# Substitutions in a minibinder against an HK97 gp10 family phage protein

An isoleucine near the target's C-terminus lies where both helices of a 63-residue minibinder converge. The target is an HK97 gp10 family phage protein from Microbacterium. All structures and outcomes here are computed predictions, plausible but untested by experiment.

Target sequence: MARGAGSISLLIDSPLRDLALAMRAVPTDVKKEIGSQTKKAGKPIWFEETRGRAATRIQQRVLVNSADVSVTARNITFKAGGKGRLSSGTEVPRLARSAEFGMNPGKQIASKSKKGKAYTRSAGNAFGPNRRAGNVAYPAAREAIPRVASLWVQTARRSIHEAIEEVS

Starting binder: DEGMTPKEFGRKIGRFARKSMKMAERKKAKIKKSQKPDMYKLGRLQAMLEFLTVIYKYNKALQ

Modelled complex:
Amino acid sequence: MARGAGSISLLIDSPLRDLALAMRAVPTDVKKEIGSQTKKAGKPIWFEETRGRAATRIQQRVLVNSADVSVTARNITFKAGGKGRLSSGTEVPRLARSAEFGMNPGKQIASKSKKGKAYTRSAGNAFGPNRRAGNVAYPAAREAIPRVASLWVQTARRSIHEAIEEVS
Amino acid sequence: DEGMTPKEFGRKIGRFARKSMKMAERKKAKIKKSQKPDMYKLGRLQAMLEFLTVIYKYNKALQ
Repeated sequence: MARGAGSISLLIDSPLRDLALAMRAVPTDVKKEIGSQTKKAGKPIWFEETRGRAATRIQQRVLVNSADVSVTARNITFKAGGKGRLSSGTEVPRLARSAEFGMNPGKQIASKSKKGKAYTRSAGNAFGPNRRAGNVAYPAAREAIPRVASLWVQTARRSIHEAIEEVS
Repeated sequence: DEGMTPKEFGRKIGRFARKSMKMAERKKAKIKKSQKPDMYKLGRLQAMLEFLTVIYKYNKALQ
């Protein structure tokens, strides 16, 4: 549902493309370790960048708390708003677009009370301002991509060195 | 480690890649000289060496 809004695939210029292609030839066990370590080190970076841009509690709960990084042989993917559920029962992906791109303060939102009664309420500032470029995940990605790409290269080099060192 | 400029990062990564490449070449040579060379170990070393070669070139692209 909201995968496109919060998902970013890192497959950019030719130097990084060459590295991604070369990674495919790396032994599977080494490749898995590189991915695991890059994910482990990259998640705090992605979380930090998204957290720094979430101005509202809904943005925090929908985009920051769901923030995740996945690493494949070809791609580093930043994720936000793709899974989870709020305490109200609302599925996070259903709110991801609104949390990212904002909503007019006067717009009426269908809601339910704790006892299940339907009502409407004003959006107010809960989703942030309307912004086509995005308020949280897309600005965060612009800053996080180069940081995590550099981290990925450093991690790959170090893990491969260790794997070579272990060969008796 | 973290916080380096792109140029400093490129130089550090290039230096470490070259160091690792030399180690891999030494180990390949040792295995090739053995009575029954372990082809699995050679394949692993060669694949990792090829990736390190790309990292070494990556260092120049960051300059």

Each round makes one substitution in the template, meaning the best binder so far.

## Round 1: Leu45Ala

Leu45, on the binder's second helix, rests against target Ile164 and Val167. Could Leu45Ala give a tighter hold?

No, a far looser hold is predicted, and the template stays. The variant cannot be placed reliably. Alanine is probably too short to fill this hydrophobic junction.

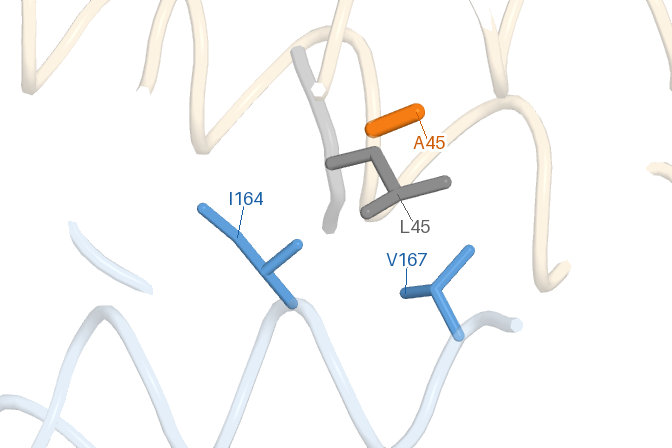
Leu45Ala, with the old side chain gray, the new one orange, and target Ile164 and Val167 blue. Dashes in these pictures mark polar contacts in a single prediction; the text counts only contacts that most of the models share.

## Round 2: Ala24Ser

Binder Ala24 meets target Ile164 from the first helix. Is Ala24Ser beneficial, detrimental or neutral?

Strongly detrimental in the model, so alanine stays. No dependable complex emerges, but burying a hydroxyl against isoleucine would plausibly cost hydrogen bonds to water without replacing them.

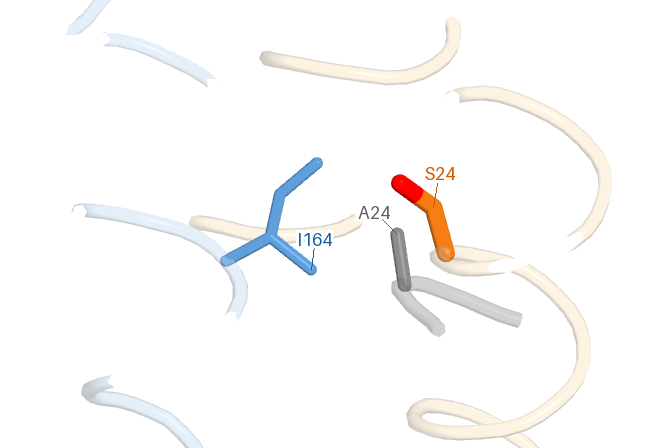
Ala24Ser beside target Ile164.

## Round 3: Ile55Arg

Binder Ile55 only grazes target Leu19 and Arg157. Does Ile55Arg make a better or a worse binder?

A far worse one, by prediction, and it is dropped. Its contacts are uncertain, though a positive charge probably sits poorly between a leucine and another arginine.

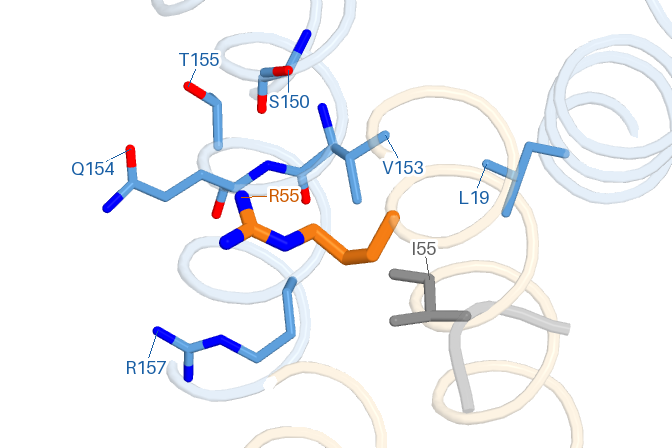
Ile55Arg laid onto the template's pose, near target Leu19, Val153 and Arg157.

## Round 4: Met23Lys

Binder Met23 lies across target His161, Ile164 and Glu165. True or false: Met23Lys would favor binding.

False; it is predicted to disfavor binding, so methionine remains. Lysine might seem a partner for Glu165, but no trustworthy structure supports that pairing. Methionine's uncharged cover over Ile164 may matter more.

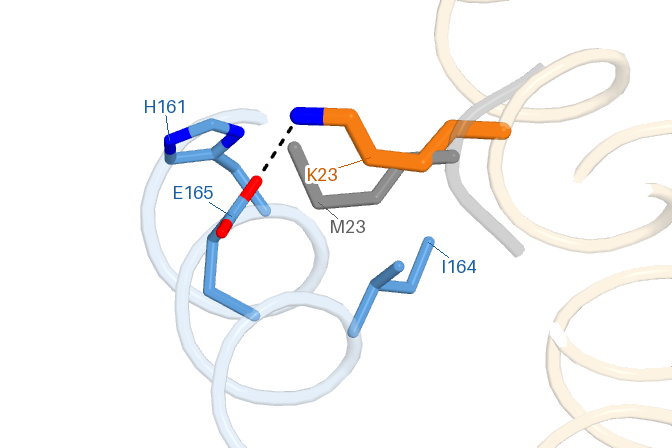
Met23Lys with target His161, Ile164 and Glu165.

## Round 5: Ser20Tyr

Binder Ser20 touches target His161 and hydrogen-bonds to it. Should we expect Ser20Tyr to boost binding?

No, expect a steep decline; serine is kept. The binder's placement becomes unclear, perhaps because the large ring crowds a spot suited to a small hydroxyl.

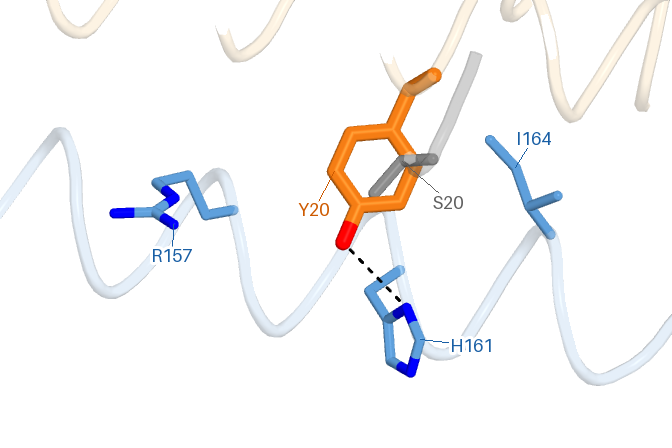
Ser20Tyr with target Arg157, His161 and Ile164.

## Round 6: Lys27Met

Binder Lys27 hydrogen-bonds to the backbone of target Ile164, Glu165 and Val167, while leaning on Ile164 and Val167. Would Lys27Met bind better or worse than the template?

Far worse, as modelled, with no settled arrangement, so lysine stays. Methionine is similarly long but donates no side-chain hydrogen bonds, probably leaving the carbonyls at the end of the target's helix without a partner.

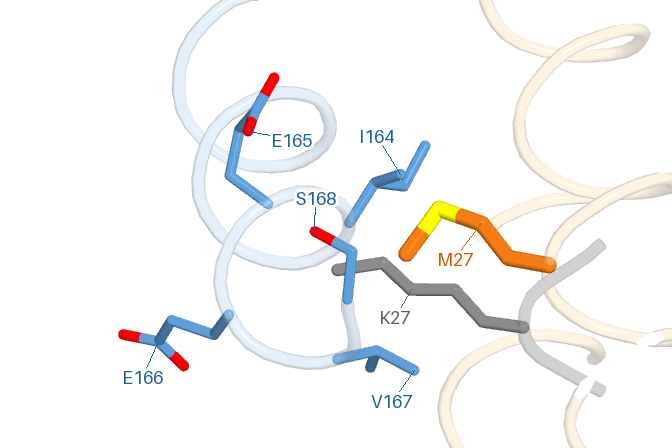
Lys27Met beside target Ile164 through Ser168.

## Round 7: Ala47Phe

Binder Ala47 brushes target Ala25, Val26 and Pro27. Could Ala47Phe tighten the hold?

No, the predicted hold is much looser, and the template is unchanged. No credible complex results. Light contact need not mean spare room, and the ring may collide with the target where its helix becomes a loop.

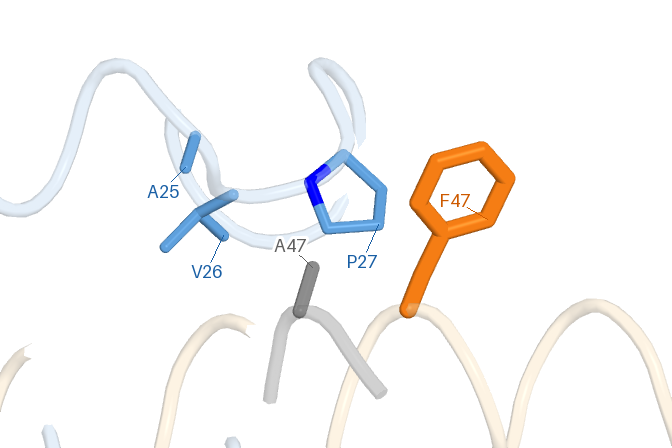
Ala47Phe with target Ala25, Val26 and Pro27.

## Round 8: Ala47Val

Ala47Val adds less bulk at the same light contact with target Ala25, Val26 and Pro27. Which label fits: beneficial, detrimental or neutral?

Detrimental, by a wide computed margin, so valine is discarded. The geometry is again unresolved, but even modest branching seems too much here, and valine also suits helices less well.

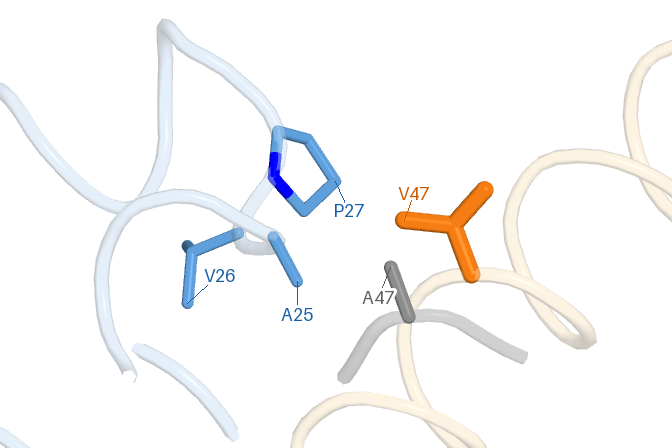
Ala47Val with target Ala25, Val26 and Pro27.

## Round 9: Arg44Asp

Binder Arg44 lies against target Pro27 and forms a salt bridge with Asp29. Does Arg44Asp turn this into a better or a worse binder?

A much worse binder is predicted, with no reliable orientation, and arginine stays. Aspartate presumably turns attraction to Asp29 into repulsion and offers Pro27 less surface.

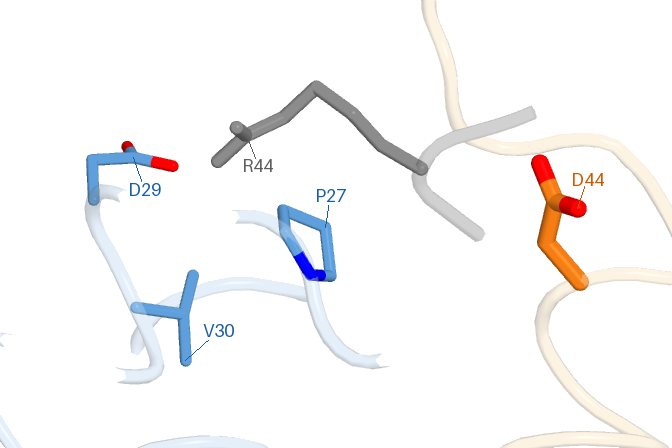
Arg44Asp laid onto the template's pose, with target Pro27, Asp29 and Val30.

## Round 10: Val54Leu

Binder Val54 nestles among target Asp18, Leu19 and Ala22. True or false: Val54Leu would favor binding.

False; modelled binding suffers greatly, and valine is retained. The new contacts cannot be trusted. Both residues are hydrophobic, so leucine's longer reach is the likely problem.

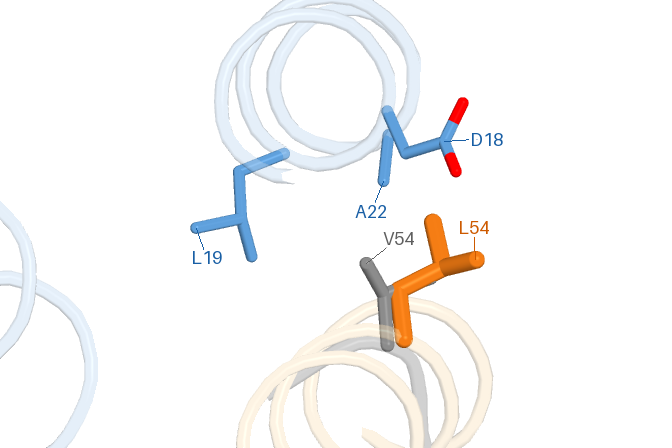
Val54Leu laid onto the template's pose, with target Asp18, Leu19 and Ala22.

## Round 11: Ala47Gly

Ala47Gly removes the methyl group from the binder residue that skims target Ala25, Val26 and Pro27. Should we expect a boost?

Yes, a large boost is predicted, and this variant becomes the template. Gly47 only brushes Ala25 and Val26, but binder Glu50 now rests on Ala25. Although glycine usually destabilizes helices, here it probably allows a closer approach, consistent with the losses from valine and phenylalanine.

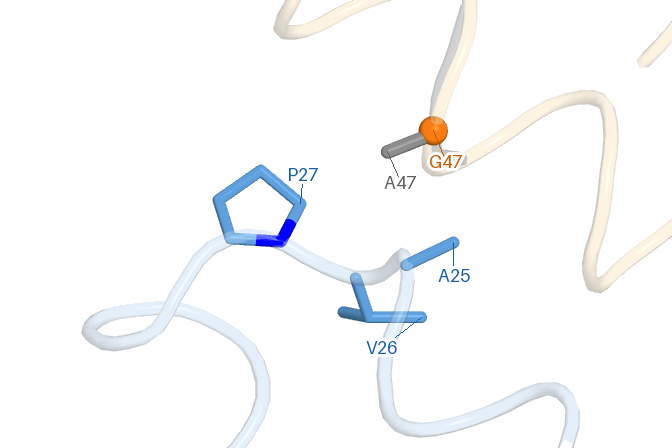
Ala47Gly with target Ala25, Val26 and Pro27.

## Round 12: Phe9Leu

In this template, binder Phe9 contacts target Ser150 and Gln154. Would Phe9Leu bind better or worse?

Neither; predicted binding is about the same, and phenylalanine stays. Leucine keeps Gln154 but loses Ser150, suggesting that the latter contact contributes little.

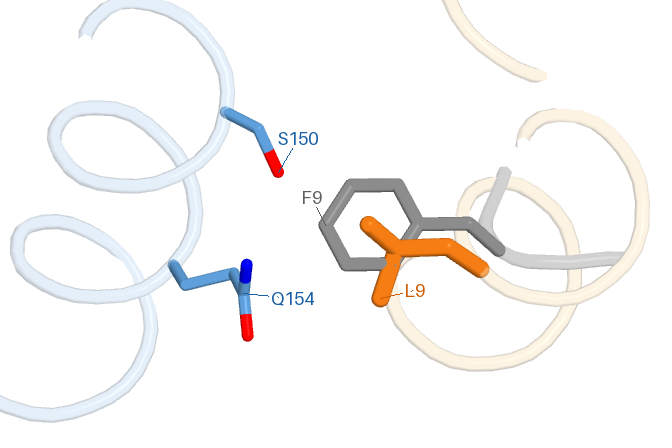
Phe9Leu with target Ser150 and Gln154.

## Round 13: Ile55Leu

Binder Ile55 now sits against target Leu19. Could Ile55Leu give a tighter hold?

Yes, the computed hold is tighter, and Leu55 joins Gly47 in the template. Leucine keeps Leu19 and also reaches target Arg157. Moving the branch outward probably fills the space between them without the charge that arginine brings.

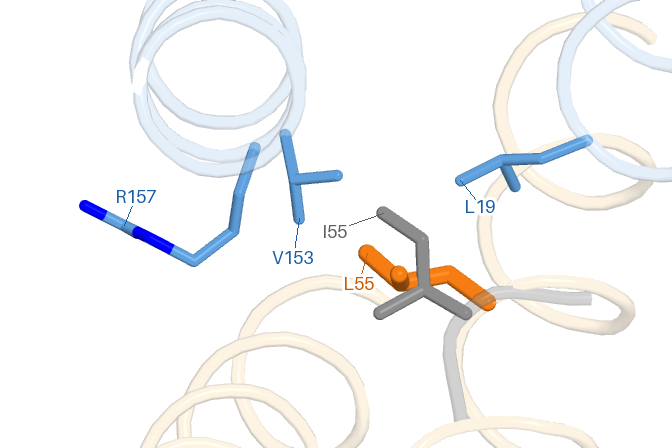
Ile55Leu with target Leu19, Val153 and Arg157.

## Round 14: Ser20Tyr

Binder Ser20 still touches and hydrogen-bonds to target His161. In the updated template, is Ser20Tyr beneficial, detrimental or neutral?

Detrimental, the model predicts, so serine remains. Tyrosine contacts and hydrogen-bonds to both His161 and Glu165 of the target, but binder Met23 loses contact with His161. In both backgrounds, the ring's bulk seems to cost more than it returns.

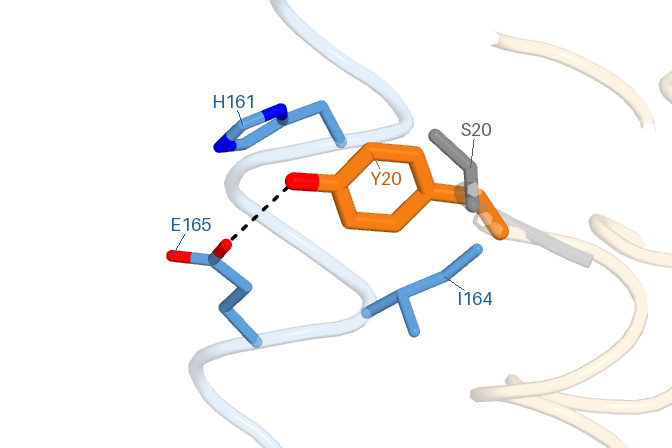
Ser20Tyr with target His161, Ile164 and Glu165.

## Round 15: Leu52Tyr

Binder Leu52 presses against target Ile160. Does Leu52Tyr yield a better or a worse binder?

A worse one, by prediction, and leucine is kept. Tyrosine touches target Arg157, Ile160 and Ile164 and hydrogen-bonds to the backbone of Arg157 and His161. Elsewhere, binder Phe9 loses target Ser150, binder Ile13 loses Val153, and binder Lys41 loses a hydrogen bond to Ser168. Accommodating the ring may shift the whole binder.

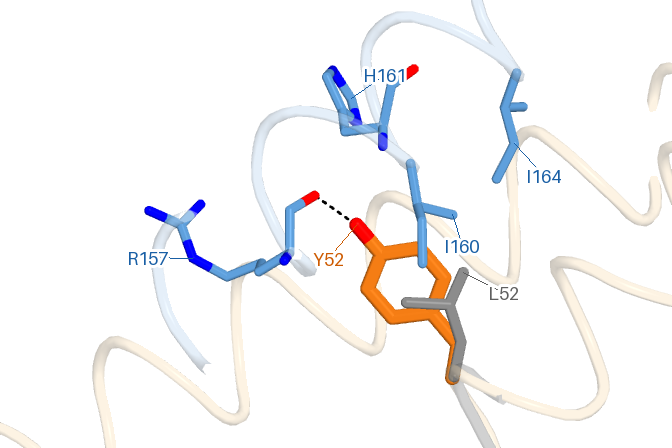
Leu52Tyr with target Arg157, Ile160, His161 and Ile164.

## Round 16: Phe16Leu

Binder Phe16 lies against target Arg157. True or false: Phe16Leu would favor binding.

False; predicted binding is essentially unaffected, and the template stands. Leucine also contacts Arg157, so nonpolar surface appears sufficient without an aromatic ring.

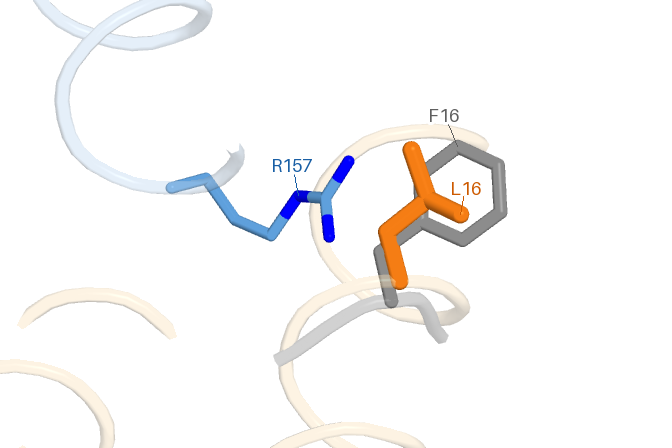
Phe16Leu beside target Arg157.

## Round 17: Lys41Thr

Binder Lys41 touches target Val167 and hydrogen-bonds to the backbone and side chain of Ser168. Should we expect Lys41Thr to boost binding?

No, expect little change; lysine stays. Threonine keeps the Val167 contact and gives up the hydrogen bonds, which may be worth little at a presumably mobile chain end.

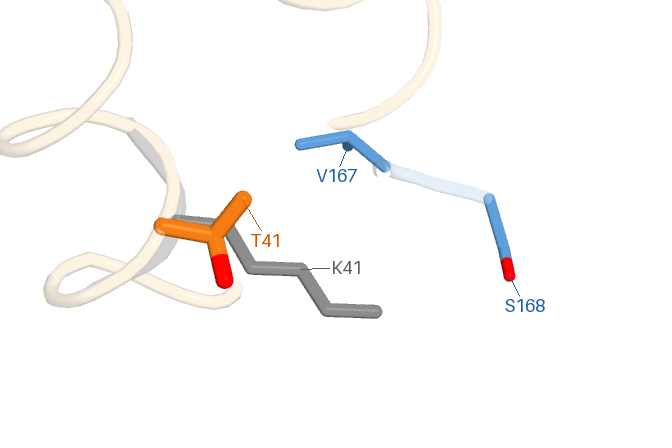
Lys41Thr with target Val167 and Ser168.

## What this target wants from a binder

The best design is Ala47Gly/Ile55Leu, predicted to bind far better than the starting binder, with a confidently modelled interface.

Final sequence: DEGMTPKEFGRKIGRFARKSMKMAERKKAKIKKSQKPDMYKLGRLQGMLEFLTVLYKYNKALQ

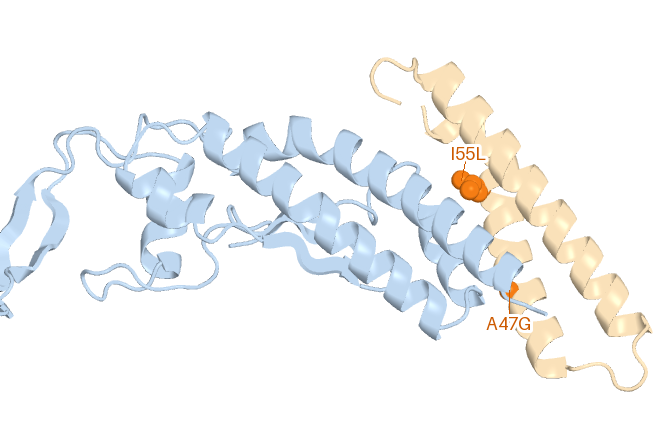
The final complex, with the target pale blue, the binder pale orange and Ala47Gly/Ile55Leu as orange spheres.

The predictions favor nonpolar cover for target Ile160, Ile164 and Val167, supplied by binder Met23, Ala24, Leu45 and Leu52. Binder Met48 and Phe51 also make broad hydrophobic contacts, though neither is tested. Around target Leu19, shape matters: the binder does best with valine at 54 and leucine at 55.

They also favor small binder residues at 47 and 20, glycine and serine respectively, along with Lys27 to meet the target's backbone and Arg44 to pair with its Asp29. Binder positions 9, 16 and 41 tolerate the smaller side chains tried.

The model argues against adding charge or polarity to the hydrophobic contacts, shortening Leu45, removing the positive charge at 27, reversing it at 44, or adding bulk at 20, 47, 52 or 54. Extra hydrogen bonds appear to be a poor trade when they disturb the fit elsewhere.